Designing a minibinder against a Legionella organic solvent tolerance-like N-terminal domain-containing protein

Target sequence, possibly one domain of the protein: MHVTADSANLNQLNHKGTYTGNVEFVQGTTNLHANDAVTQGNAKNQLTLAIANGSKGKQAHYWTQTDPSKPMFHAYADSIRYYPLRHLIELIGNARIEQGSNSLSAAKITYDTLKHHVVSQGDKKSRTVIILYPEKKSL

Starting binder, 63 residues: SDDDDDDEEEAAAQLESIRYLLSKYGAKVRFRRTIDENGRIMYVYELDNDDDDDDNKFEFEFL

The site is mostly β-strand. The binder's second strand pairs with the target's backbone from Thr128 to Leu132, its third strand and adjoining loops run along target His116 to Gly122, and its first helix rests against target Leu132. All structures and binding effects here are computed estimates, untested by experiment. Each design makes replacements in the current lead, initially the starting binder, and is compared with it.

Note on methionine in place of Phe60: predicted binding goes down. In the binder's third strand, Phe60 lies against target Leu104, Val118 and Ile130 and pairs with the backbone of Val118. The variant cannot be placed reliably, but a flexible chain plausibly fills this hydrophobic patch less well than a flat ring. Phe60 stays.

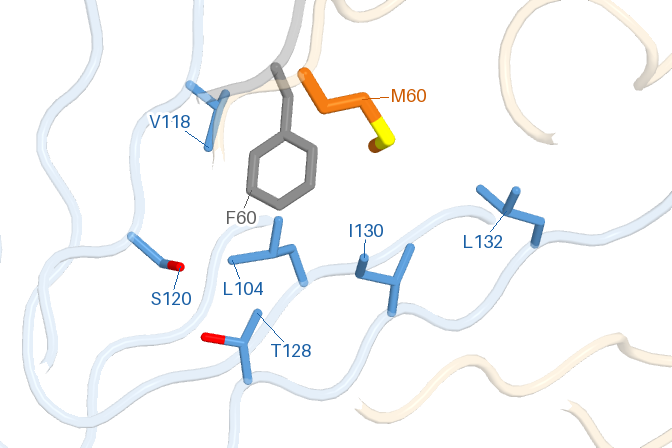
Methionine in place of Phe60 near target Leu104, Val118 and Ile130, with the old side chain gray, the new one orange and target residues blue. In every panel, a dashed line is a polar contact in that particular model; the discussion ignores those that don't recur across predictions.

Carrying glutamine in place of Asp36, the binder is predicted to interact with the target far more weakly than the current lead does. Asp36, in the first strand, touches target Tyr133 and hydrogen-bonds to it. The variant's position is uncertain, though a longer, neutral side chain may suit that bond poorly. The aspartate is kept.

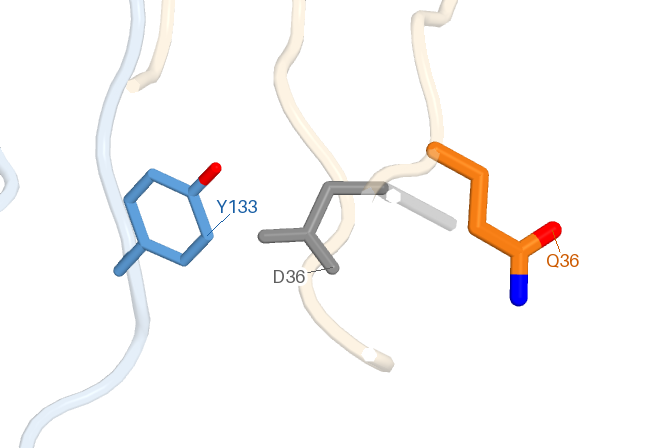
Glutamine in place of Asp36 beside target Tyr133, with the variant laid onto the earlier pose.

The modeled grip on the target loosens with glutamate in place of Arg40 and arginine in place of Glu59. Arg40, in the second strand, hydrogen-bonds to target Ser101 and leans on Tyr133, while Glu59, in the third, touches target Val119. No dependable pose emerges, and either charge reversal could be responsible. Both are dropped.

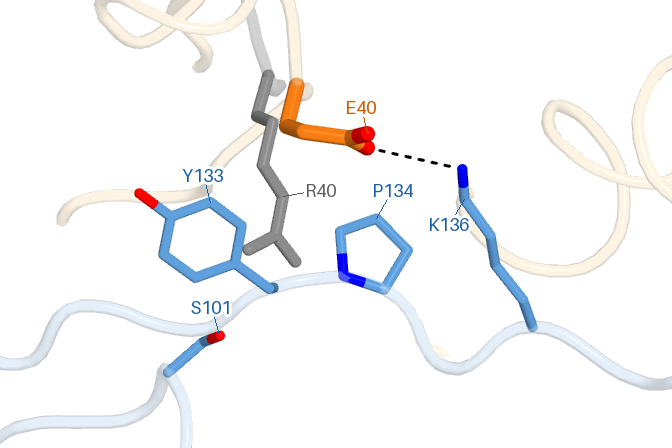
Glutamate in place of Arg40, with target Ser101, Tyr133, Pro134 and Lys136.

Note on glutamate in place of Leu47: predicted binding falls sharply. Leu47, in the second strand, pairs with the backbone of target Thr128 and rests against that residue. The model cannot settle on a placement for the variant, but a charge is probably costly in this nonpolar contact. The leucine remains.

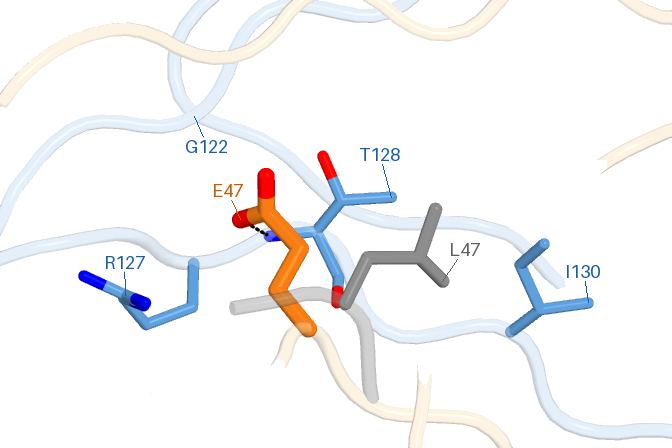
Glutamate in place of Leu47 near target Arg127, Thr128 and Ile130.

Carrying tryptophan in place of Phe62, the binder forms a much stronger predicted interaction than the current lead. Phe62, in the loop after the third strand, touches target Phe73 and Gln99. Tryptophan keeps the Phe73 contact and a backbone bond to target His116, reaches Ile97, Asn102, Ser103, Leu104 and Tyr111, and hydrogen-bonds to Gln99. The larger ring, with its NH donor, appears to fill a partly polar pocket more completely. Binder Phe58 and Leu63 also gain contacts, and this design becomes the current lead.

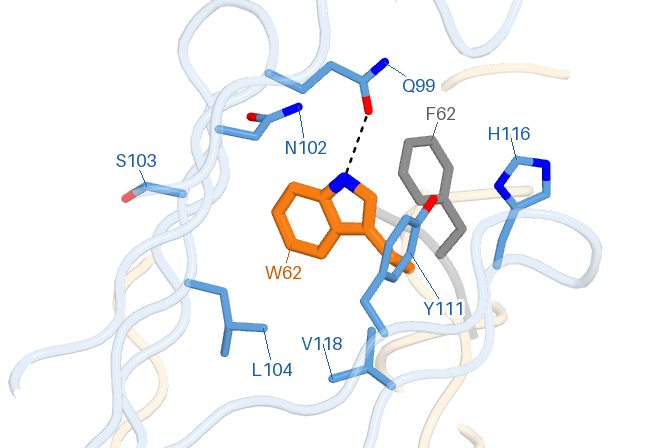
Tryptophan in place of Phe62 among target Gln99, Asn102, Leu104, Tyr111 and His116.

With serine in place of Asp2, the modeled grip neither tightens nor loosens. Asp2, at the start of the first helix, only grazes target Lys137, and serine makes no lasting contact, so little seems to be at stake. Binder Leu63 slips off target Leu132 at no evident cost. The replacement is not kept.

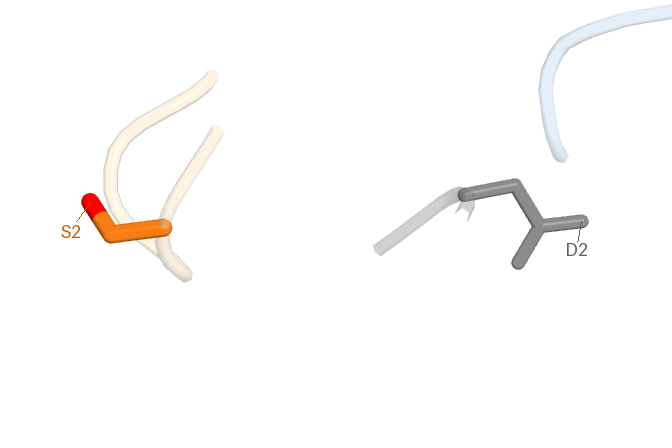
Serine in place of Asp2, with the old binder laid onto the new pose and no target residue near enough to draw.

Note on isoleucine in place of Glu61 and proline in place of Leu63: predicted binding goes up. Glu61, in the third strand, only brushes target Lys115, His116 and His117, whereas isoleucine, a good strand former, settles against His117. At the chain's end, proline keeps a backbone bond to target Lys70 but gives up leucine's contacts with Asn102 and Leu132. Binder Gln14 now touches target Leu132, while Glu59 and Phe60 lose their packing against target Val119 and Val118, respectively. Neither replacement can be credited alone, and both enter the current lead.

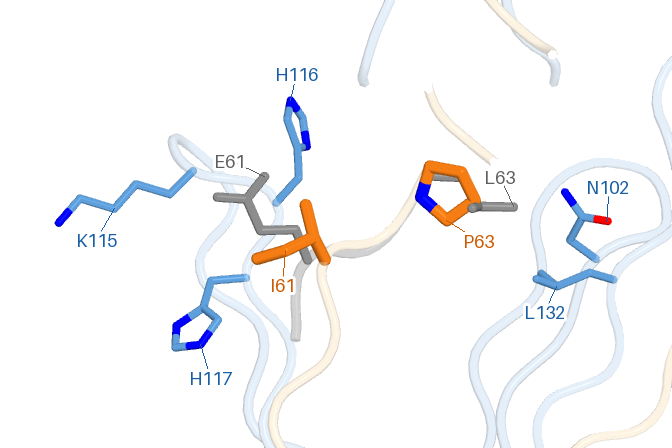
Isoleucine in place of Glu61 and proline in place of Leu63, with target Asn102, His117 and Leu132.

Carrying phenylalanine in place of both Tyr43 and Tyr45, the binder roughly matches the current lead in predicted strength. These second-strand positions keep their backbone bonds to target Leu132 and Ile130 and their packing on Pro134 and Leu132. Phe45 also touches target Ile130, while binder Glu10 moves away from the like-charged target Glu135. Neither hydroxyl appears to bond to the target, which may explain the tolerance. The pair is set aside.

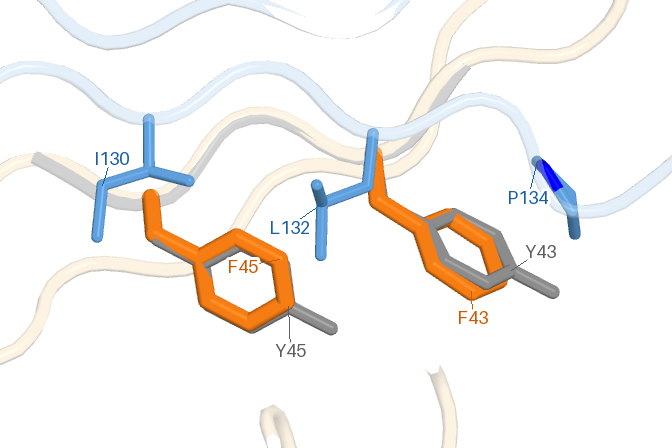
Phenylalanine in place of Tyr43 and Tyr45, with target Ile130, Leu132 and Pro134.

The predicted grip loosens greatly with glutamate in place of Gln14 and glutamine in place of Asp36. Gln14, in the first helix, touches target Leu132 and hydrogen-bonds to the backbone of Tyr133, the residue Asp36 also holds. Neither new side chain keeps a stable contact, and a new bond from binder Arg40 to target Tyr133 does not compensate. Glutamine at 36 is already damaging alone, so the cost of glutamate at 14 is unclear. Neither is retained.

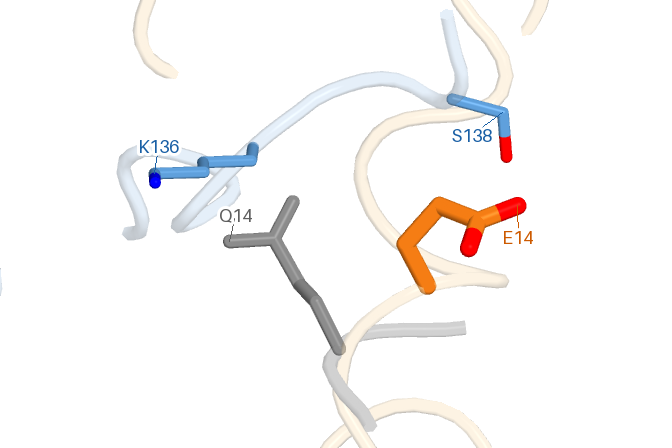
Glutamate in place of Gln14, with target Lys136 and Ser138 and the old binder laid onto the new pose.

Note on tyrosine in place of Met42 and leucine in place of Tyr43: predicted binding stays put. In the second strand, Tyr42 covers target Ile131 and Tyr133 as methionine does, and Leu43 preserves the backbone bond to target Leu132 and the contact with Pro134. Both positions seem to accept other sizeable, largely nonpolar side chains. The current lead stands.

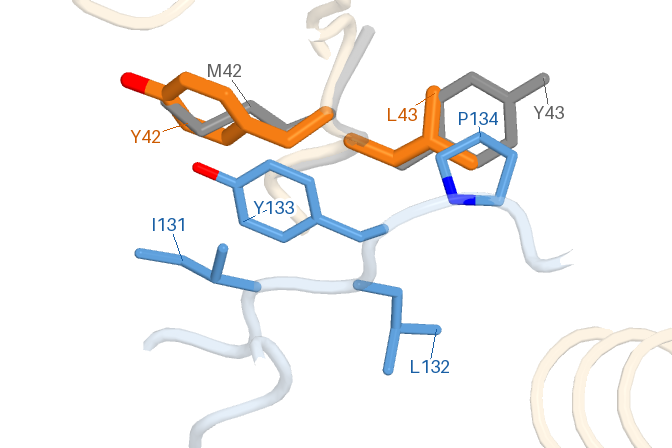
Tyrosine in place of Met42 and leucine in place of Tyr43, along target Ile131 to Pro134.

Carrying glycine in place of Ser1, the binder is expected to hold the target about as well as the current lead. Neither residue engages the target from this end of the chain, which fits the result. Ser1 stays.

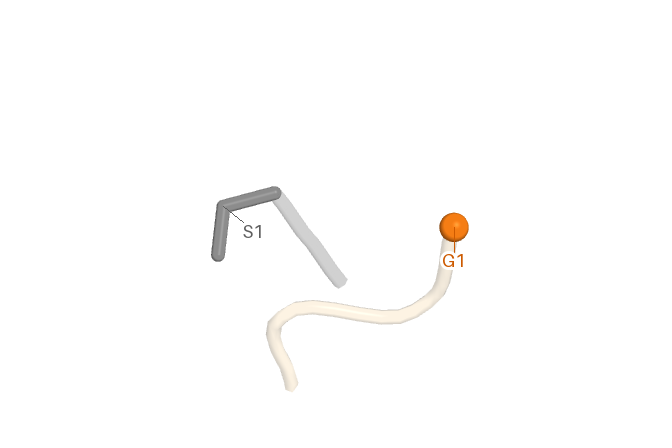
Glycine in place of Ser1, with the old binder laid onto the new pose and no target residue within drawing range.

With phenylalanine in place of Tyr43 on its own, the modeled grip tightens. Both rings lie on target Pro134, with the same backbone bond to Leu132, so the contacts do not explain the gain. Losing the hydroxyl may suit the nonpolar surroundings, although no gain appears when Phe45 accompanies Phe43, or with the Tyr42 and Leu43 pair. This design becomes the current lead.

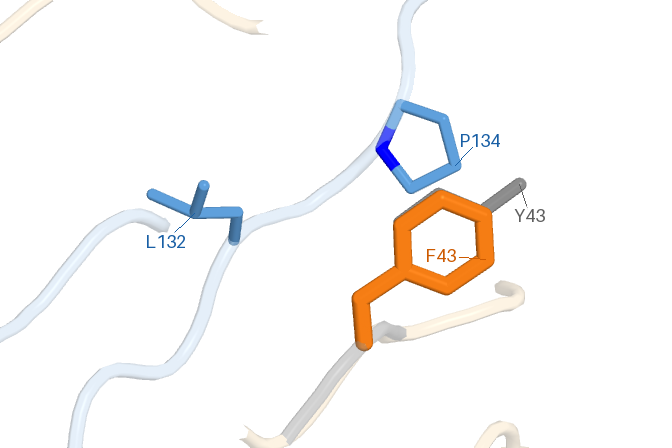
Phenylalanine in place of Tyr43 beside target Leu132 and Pro134.

Note on tyrosine in place of Leu15: predicted binding goes down. In the current lead this first-helix position has no persistent target contact, and tyrosine adds none. Binder Ile61 and Trp62 pick up contacts with target His117 and Leu104, but binder Gln14 and Asp55 lose hydrogen bonds to target Tyr133 and Gln121. The bulkier ring may shift how the helix sits. Leu15 is kept.

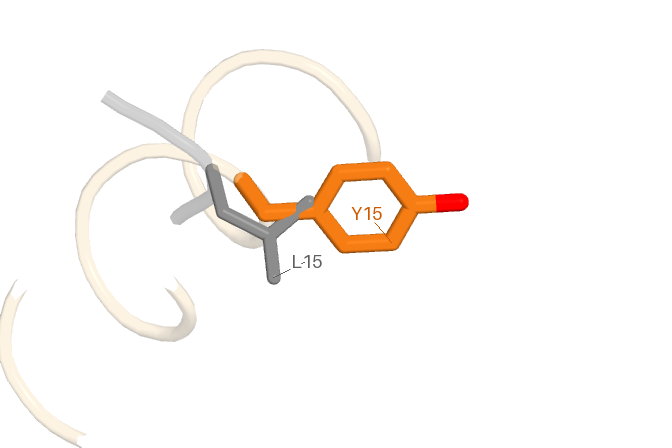
Tyrosine in place of Leu15, with no target residue close enough to show.

Carrying tyrosine in place of both Glu46 and Phe58, the binder forms a weaker predicted interaction than the current lead. Glu46, in the second strand, makes a salt bridge with target Arg127. Tyrosine touches Arg127 and Val129 but cannot pair charges. Position 58, in the third strand, keeps its backbone bond to target Ser120, and binder Asn49 gains contact with Arg127. The lost salt bridge is a plausible cause, though the added hydroxyl at 58 may contribute. Both replacements are discarded.

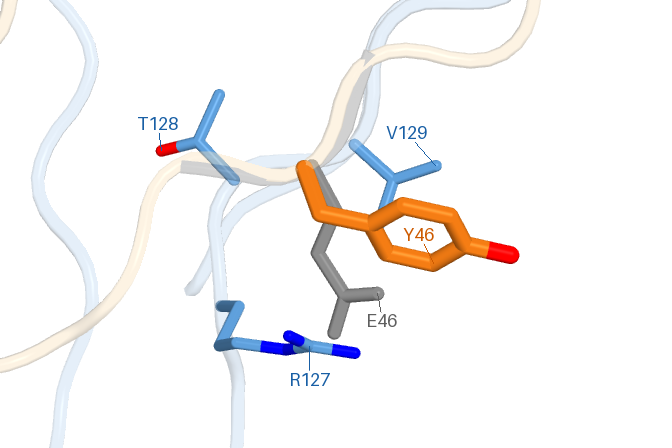
Tyrosine in place of Glu46, with target Arg127, Thr128 and Val129.

The predicted grip loosens markedly with glutamine in place of Ile18. This first-helix position touches target Leu132 before and after, and binder Phe60 now touches it too, so the contacts alone do not account for the drop. A polar amide is probably a poor partner for that leucine. Ile18 remains.

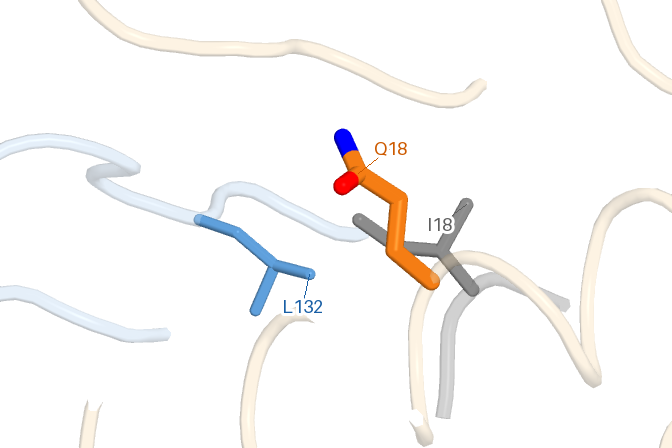
Glutamine in place of Ile18 beside target Leu132.

Note on phenylalanine in place of Leu47: predicted binding drops steeply. The ring keeps leucine's contacts with target Thr128 and reaches Ile130, and binder residues 58 to 60 gain packing. However, binder Gln14, Ile18 and Leu21 lose their contacts with target Tyr133, Leu132 and Ile130, respectively, suggesting that the extra bulk displaces the helix. Since glutamate also fares badly here, both size and nonpolar character seem to matter. Leu47 stays.

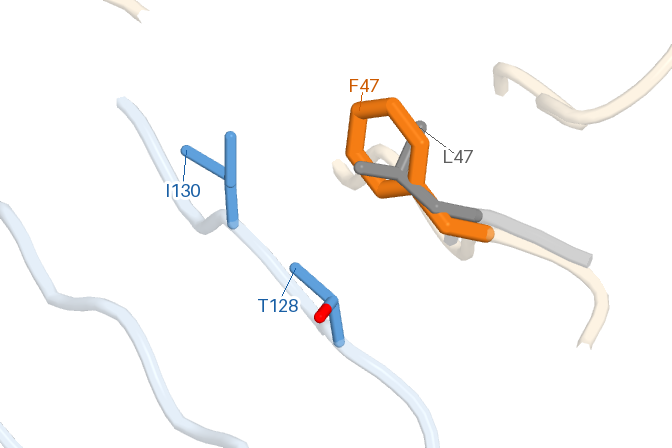
Phenylalanine in place of Leu47 beside target Thr128 and Ile130.

The best design overall carries Phe43, Ile61, Trp62 and Pro63. It is predicted to bind far better than the starting binder, and its interface is modeled with confidence.

Final binder: SDDDDDDEEEAAAQLESIRYLLSKYGAKVRFRRTIDENGRIMFVYELDNDDDDDDNKFEFIWP

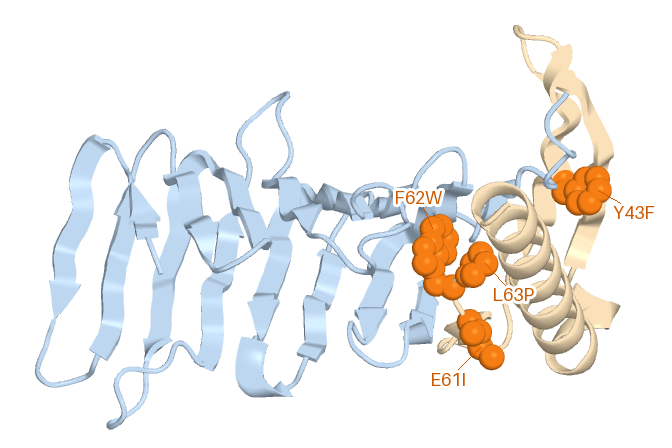
The final complex, with the target pale blue, the binder pale orange and side chains that differ from the start as orange spheres.

The predictions favor a binder that pairs its backbone with both target strands and covers the hydrophobic surface between them. The clearest gain comes from tryptophan at binder position 62, beside target Phe73, Ile97 and Gln99. Phenylalanine suits position 60, against target Leu104 and Ile130, and more tentatively position 43, against Pro134. Leucine fits position 47 at target Thr128, and isoleucine position 18 at Leu132. Ile61 and Pro63 are favored as a pair.

Among the binder's polar contacts, Asp36 at target Tyr133 has the firmest support. Gln14 at the Tyr133 backbone, Arg40 at Ser101 and Glu46 at Arg127 look worth keeping, though none is changed alone. Binder positions 1 and 2 appear to matter little. The predictions argue against glutamine at 18 or 36, methionine at 60, a charge at 47, and bulky rings at 15 or 47.